The target is the (S)-ureidoglycine aminohydrolase cupin domain-containing protein from Xanthobacter.

Target sequence, possibly a single domain: MMPMRHRIREAAMTVRSIRFDPRPAVEAASSTTVHEWYQDRTGAFSAGFWASHPCEIAVTYEEDEFCVLIEGTVELTDASGHTETYEAGASFLIPSGFTGTWKSVTAVRKFYVVHLPKAPAAQTSTG

Starting nanobody, numbered sequentially along the chain: QVQLVESGGGLVQAGGSLRLSCAASGSTLSLIAPGWYRQAPGKERELVAAIMRAGSKLYADSVKGRFTISRDNAKNTVYLQMNSLKPEDTAVYYCNFLFFDYDDGTSENYEYWGKGTPVTVSS

In silico complex, binder last:
Amino acid sequence: MMPMRHRIREAAMTVRSIRFDPRPAVEAASSTTVHEWYQDRTGAFSAGFWASHPCEIAVTYEEDEFCVLIEGTVELTDASGHTETYEAGASFLIPSGFTGTWKSVTAVRKFYVVHLPKAPAAQTSTG
Amino acid sequence: QVQLVESGGGLVQAGGSLRLSCAASGSTLSLIAPGWYRQAPGKERELVAAIMRAGSKLYADSVKGRFTISRDNAKNTVYLQMNSLKPEDTAVYYCNFLFFDYDDGTSENYEYWGKGTPVTVSS
């Protein structure tokens, strides 16, 4: 049996894998939802799930975002007017500097991973 | 534990401007994607604007170019500058704060909604 101090040390030093649980489709209370499962200490790396009802959103990206579409259909239109259509199961990346439109043609749910090309400034709070 | 204080709504003529603010108190947790939603009578609550940690911005297509979201990290406050207002912008506006906490190997997301601030745009 380990002493209390040993148990406390053991818990503080253990680094474990993190299970992500996909959320159900967006509920009626809001047109979009996020569940972030991981954020590193610097805020430069995060991952989780995002979902929406059908919608059309103008987007400007300052980070790289890797996406796997779990459910639904997305039309992603870039600044030139070119549109890519992604279906459930598709993997794609939205690079930093992207400006355009995300259209959830149906209700959608995606897995995301975000990487900031430059770490947030000191004193960052996600504010 | 967390309290959201919204301000800045009211009655304004079409073509006018309003600035909404929403301040969070009682938390030092990491803020994922603060934003504004709106709900008009008989409609679902729709995203108006959100701002991500890196400054990535999302706008409903109907407000792009007229509304600007910003935030003040030191005050845990998010702002929505609404210009060139139209009668179609009439709604109750809600701020939404989503906080991330990772402790003891468990990630948690804590979602808070403001009480809502009415905006009426008369023609």

All the structures are computed, and the effect of each swap is inferred from a model's assessment of the interface, not measured.

## Mutant 1: S56->K and N109->Q

We begin with two polar nanobody residues. S56, in CDR2, hydrogen-bonds to the target's E63 and the backbone of E62. N109, in CDR3, lies against the target's H35 and E36, bonding to the E36 backbone.

Predicted affinity falls sharply, and the model cannot place the nanobody reliably. Longer side chains may overshoot these close partners, though either swap could be responsible.

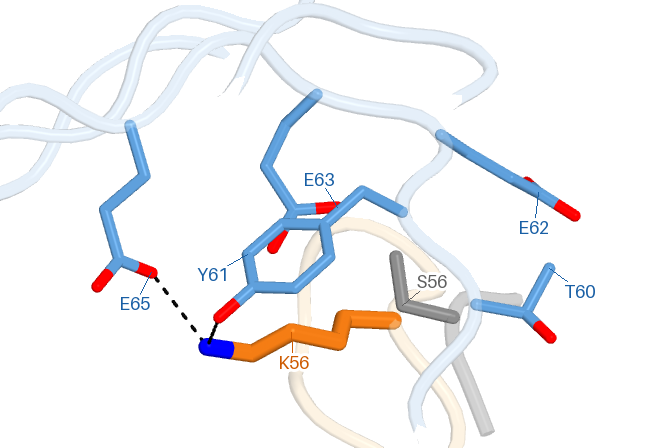
S56->K near target E62 and E63, with the old side chain gray, the new one orange and target residues blue. These views use one predicted model apiece and draw its polar contacts as dashes; only those that persist from model to model count as bonds in the text.

## Mutant 2: I32->H

In CDR1, I32 rests against the target's E36, and here it alone changes.

The mutant is predicted to bind far worse, with no dependable binding mode. Perhaps a polar ring fits poorly where a branched aliphatic side chain sat.

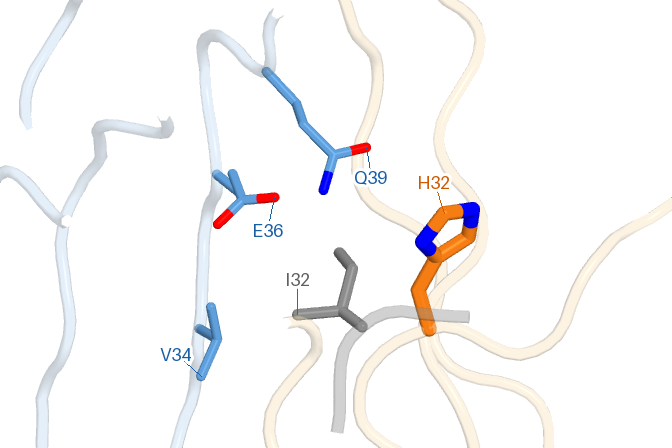
I32->H with target V34, E36 and Q39.

## Mutant 3: G55->I and N109->D

G55, in CDR2, only grazes the target's E62, while N109 holds the target's H35 and E36.

Together the swaps are predicted to destabilize the complex severely, leaving its geometry uncertain. Isoleucine could strain a turn that needs glycine's flexibility, and aspartate could repel E36. We cannot separate the two.

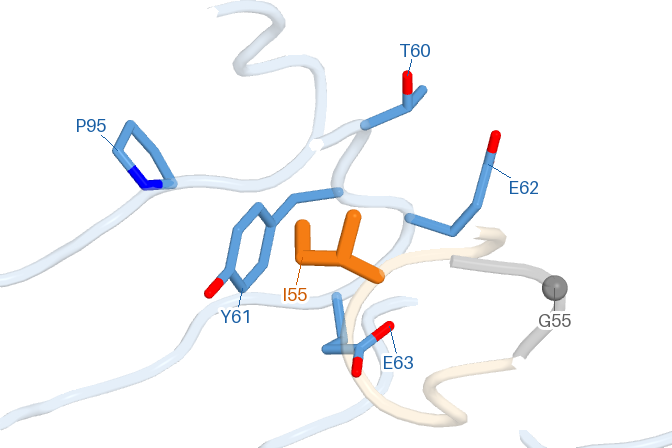
G55->I overlaid on the parent's pose, near target E62 and E63.

## Mutant 4: L58->F

CDR2's L58 sits on I57 and V59, hydrophobic residues of a target strand.

This mutant outperforms in silico and becomes the parent, the design we build on. F58 trades I57 for Y61 and keeps V59, so the larger ring probably covers this surface better. Nearby, the nanobody's M52 reaches target V114 and its A54 backbone bonds to target E63. The gain comes even though its R53 loses target Q39, S46 and a salt bridge to E36.

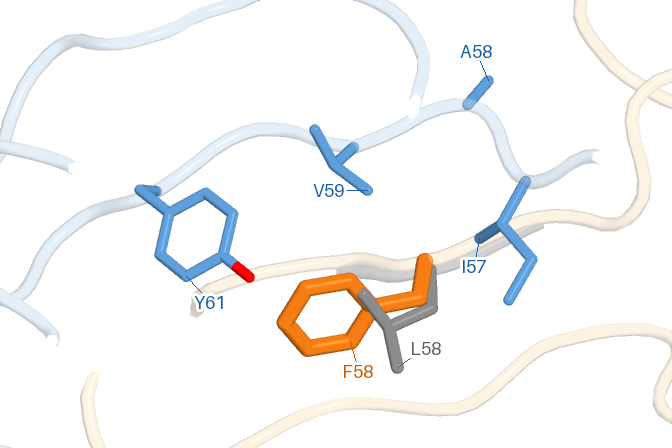
L58->F with target I57, V59 and Y61.

## Mutant 5: I32->S, G55->P and Y59->V

In the parent, I32 touches target E36, G55 skims target E62 and E63, and CDR2's Y59 pairs backbone to backbone with target A58.

The predicted effect is strongly negative, and no trustworthy arrangement emerges. Serine offers less nonpolar surface, proline restricts the backbone and valine removes a ring; any of these might contribute.

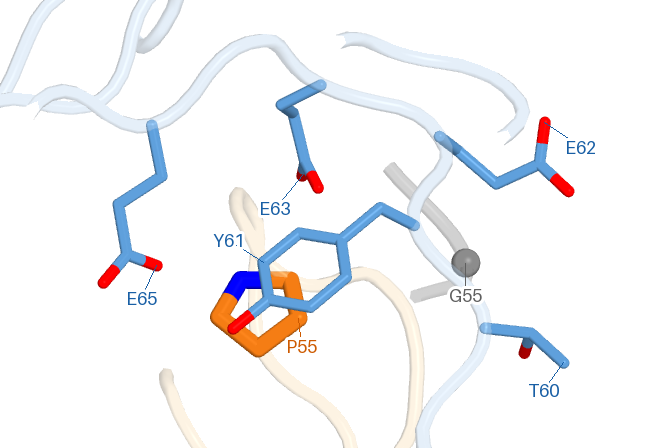
G55->P overlaid on the parent's pose, near target E62 and E63.

## Mutant 6: L31->F, Y59->N and L98->A

CDR1's L31 brushes target Q39, Y59 bonds to the backbone of target A58, and CDR3's L98 leans on target V34.

The trio underperforms badly in silico. N59 keeps the backbone bond, but neither F31 nor A98 holds a lasting contact. Uncovering hydrophobic V34 is a plausible cost, though no mutant tests it alone.

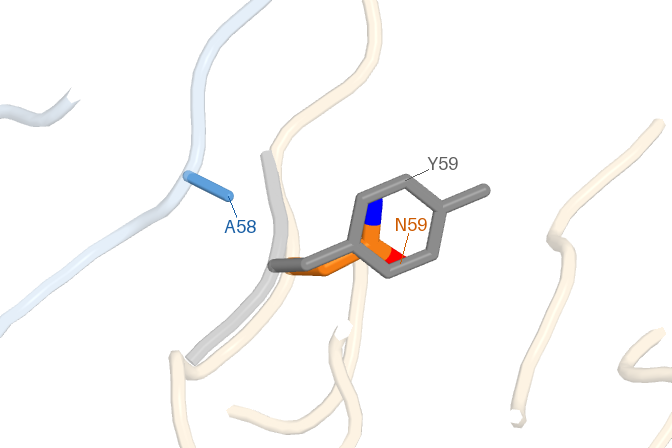
Y59->N beside target A58.

## Mutant 7: I32->L and G55->H

We return to the nanobody's I32, against target E36, and G55, at the edge of target E62 and E63.

Predicted affinity drops steeply, and the docking becomes unreliable. Leucine's different branching may matter, but every mutant replacing G55 has fared very poorly, so the glycine is also a suspect. It has never changed alone.

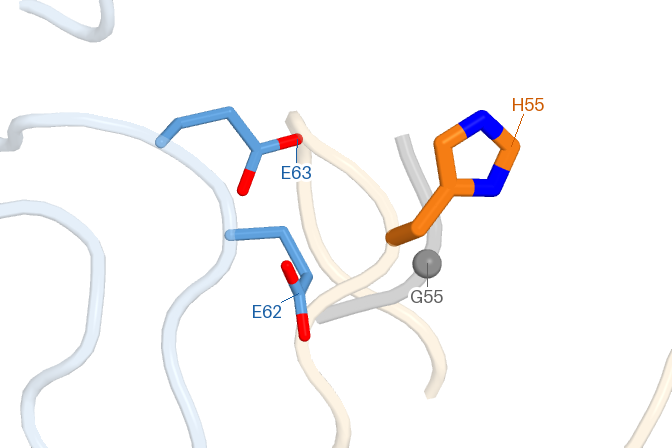
G55->H overlaid on the parent's pose, near target E62 and E63.

## Mutant 8: S56->T, Y59->T and S107->A

S56 now touches target Y61 as well as bonding to E62 and E63. Y59 pairs with target A58, and CDR3's S107 lies on target W37, bonding to its backbone.

This combination is predicted to bind worse. Both threonines keep the old contacts. A107 still touches W37 but has no hydroxyl for the hydrogen bond, and the nanobody's M52 leaves target V114. These losses may contribute, although the threonines could carry costs that the contacts do not reveal.

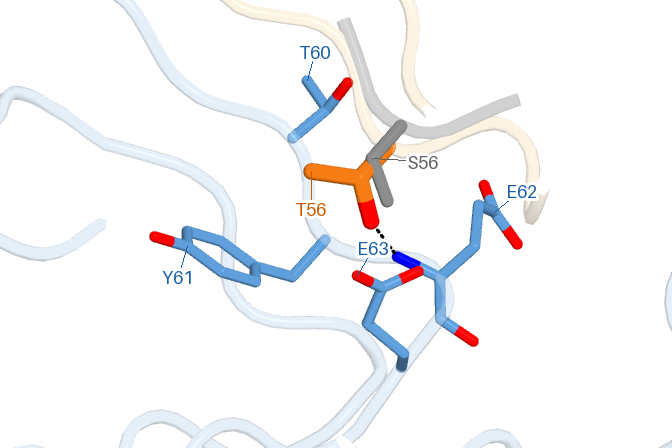
S56->T with target Y61, E62 and E63.

## Mutant 9: I32->V and P34->S

Both positions are in CDR1: I32 meets target E36, while P34 has no regular partner on the target.

The pair is predicted to stabilize the complex, giving us a new parent. V32 keeps E36, and S34 stays out of contact. Around them, the nanobody's L31 backbone and R53 engage target Q39, and F58 gains target I57. Its S30 bond to Q39, M52 contact with V114 and A54 bond to E63 disappear. A smaller side chain or a freer backbone may let the loop settle differently, but neither swap can take sole credit.

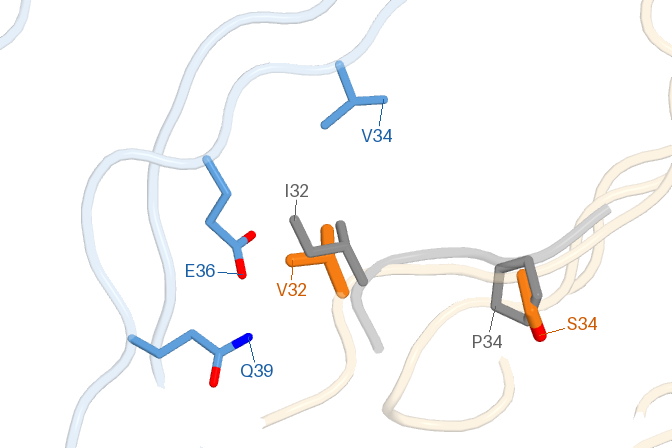
I32->V and P34->S with target V34, E36 and Q39.

## Mutant 10: D103->E

D103, in CDR3, makes no consistent contact with the target.

Predicted affinity is essentially unchanged, so the parent stays. E103 finds no partner either, as we might expect from a slightly longer side chain with the same charge.

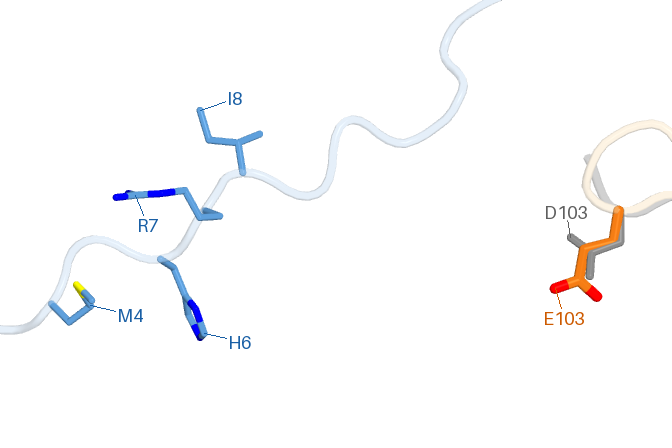
D103->E with target M4, H6, R7 and I8.

## Mutant 11: L29->D and F100->I

CDR1's L29 has no stable target contact, whereas CDR3's F100 spans the target strand from E36 to Q39.

In silico the mutant ties with the parent, and we leave it aside. D29 remains unengaged, I100 covers the same stretch, and framework Y37 picks up the target's S30. Position 100 seems to need hydrophobic bulk more than an aromatic ring.

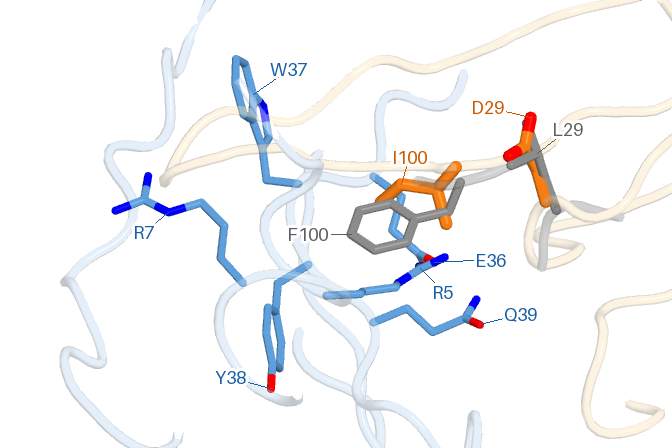
F100->I and L29->D with target R5, R7 and E36 through Q39.

## Mutant 12: A33->M, M52->S and D103->E

These swaps fall in CDR1, CDR2 and CDR3 respectively, and none of the old residues steadily touches the target in this parent.

Predicted affinity rises, and all three swaps are carried forward. S52 hydrogen-bonds to target E63, and the nanobody's S30 regains target Q39; M33 and E103 make no lasting contact. Since D103->E was neutral alone, the other two are likelier sources. The serine's bond is an appealing explanation, but M33 could help indirectly by shaping CDR1.

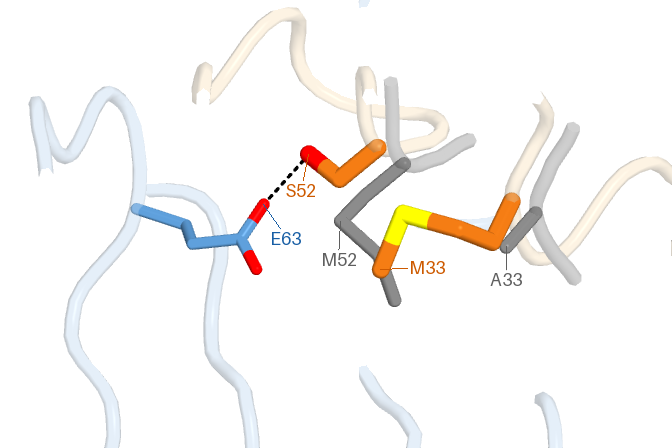
M52->S and A33->M with target E63.

## Mutant 13: S52->R

Next we change that same nanobody serine, which bonds to target E63.

The predicted effect is negligible, and serine stays. R52 forms salt bridges with target E63 and E65, while the nanobody's S56 loses target Y61. The charge suits this acidic patch, but the cost of desolvating and ordering arginine may cancel the benefit.

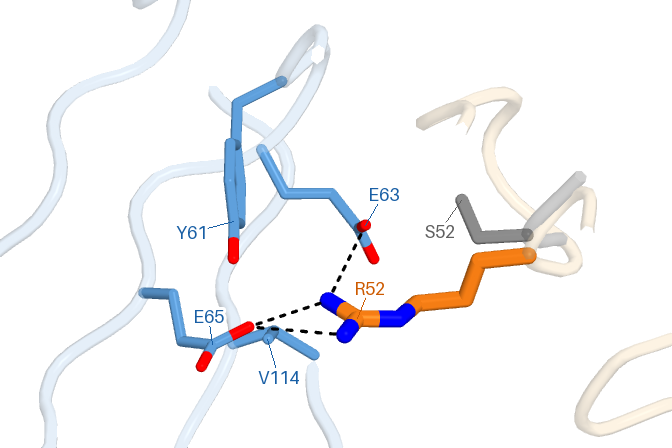
S52->R with target Y61, E63 and E65.

## Mutant 14: S30->N and N109->R

The nanobody's S30 bonds to target Q39, and its N109 touches target H35 and E36, bonding to the latter's backbone.

The mutant underperforms in silico. N30 is left with only a glancing contact to Q39. R109 keeps H35 but bonds to the backbone of target V34, abandoning E36 despite their opposite charges. Here, geometry may count for more than charge, though either swap could explain the decline.

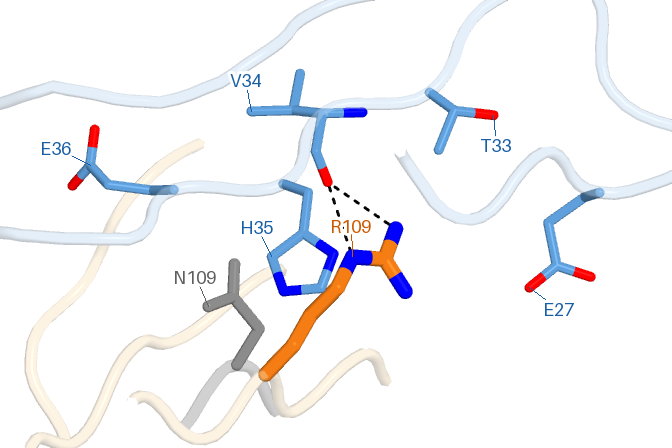
N109->R with target V34, H35 and E36.

## Mutant 15: V32->D

The parent's V32 rests on target E36.

This single swap is predicted to destabilize the complex. D32 bonds to target Q39 instead, and the nanobody shifts: its Y102 reaches target R41, but its S30 loses Q39 and its F100 slips off W37 and Y38. Repulsion between aspartate and E36 is a likely cause, and like the histidine result, this suggests a nonpolar preference.

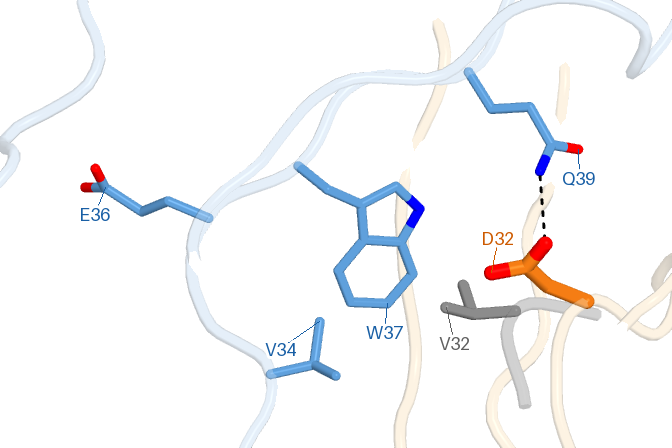
V32->D with target E36, W37 and Q39.

## Mutant 16: A54->G and S107->A

CDR2's A54 nestles against target E63 and L116, and S107 contacts both W37 and its backbone on the target.

The mutant is predicted to bind about as well as the parent, which we keep. G54 gives up the packing but bonds to E63 through its backbone, and the nanobody's S56 gains a bond to the E63 backbone. A107 retains only its packing, and the nanobody's Y102 loses target I18. Gains and losses may balance, and the S107 hydroxyl appears dispensable in this setting.

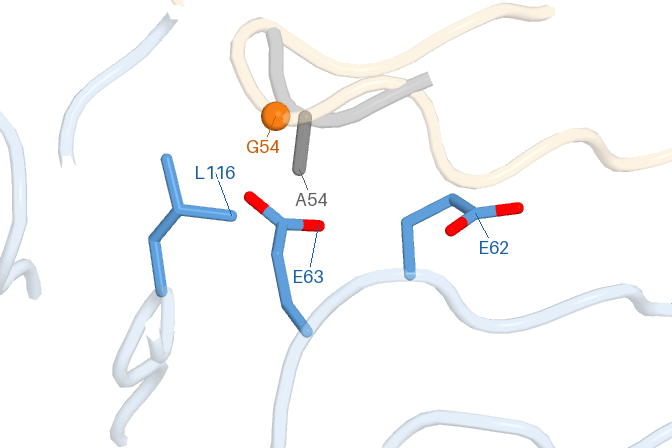
A54->G with target E62, E63 and L116.

## Mutant 17: D104->F

D104, in CDR3, has no persistent contact with the target.

Predicted affinity holds level, so the swap is not kept. F104 reaches target I8, and framework E44 settles against target H53. The target's N-terminal segment may be too mobile to reward an extra contact.

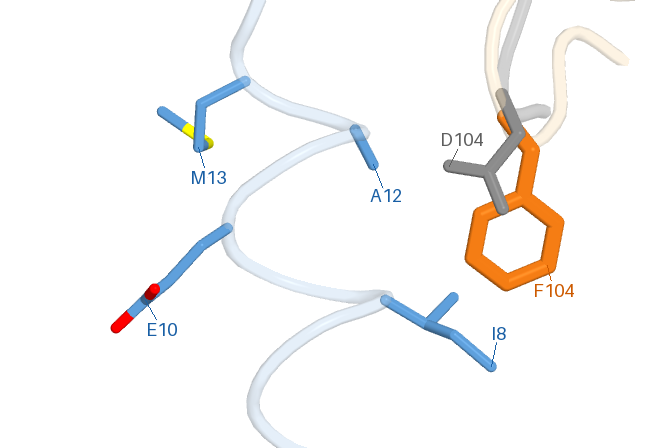
D104->F with target I8, E10, A12 and M13.

## What this target asks of a binder

The best design is mutant 12, carrying I32->V, A33->M, P34->S, M52->S, L58->F and D103->E. It is predicted to bind far better than the start, with a confidently modelled interface.

Its sequence: QVQLVESGGGLVQAGGSLRLSCAASGSTLSLVMSGWYRQAPGKERELVAAISRAGSKFYADSVKGRFTISRDNAKNTVYLQMNSLKPEDTAVYYCNFLFFDYEDGTSENYEYWGKGTPVTVSS

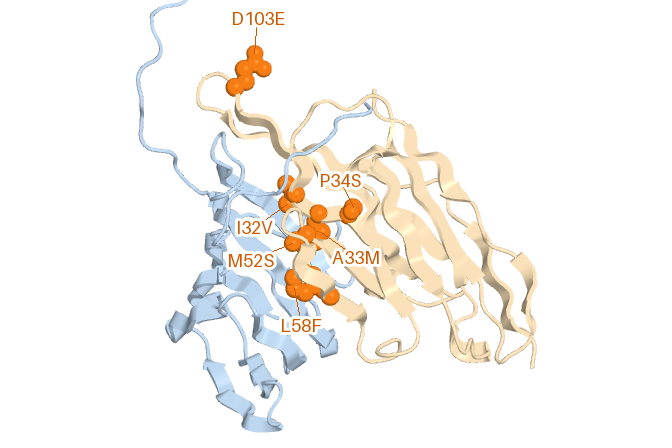
The final complex, with the target pale blue, the nanobody pale orange and side chains that differ from the start as orange spheres.

The predictions favor a binder that holds two stretches of the target. Along target E56 to E63, the nanobody's K57, Y59 and D61 pair through their backbones. An aromatic at 58, the only gain traced to a single swap, covers target I57, V59 and Y61. Small polar residues suit 52 and 56 beside the acidic end, although arginine is tolerated at 52.

Along target V34 to Q39, the predictions favor a compact nonpolar residue at nanobody position 32 and hydrophobic bulk at 100, with S30, L98 and N109 retained. Framework Y37, R45 and L47 add support around target A29 to T32.

Histidine and aspartate at 32 are the clearest things to avoid. Replacing G55, Y59 or N109 also looks risky, though that evidence comes only from combined swaps. And extra salt bridges or peripheral contacts do not by themselves guarantee higher predicted affinity.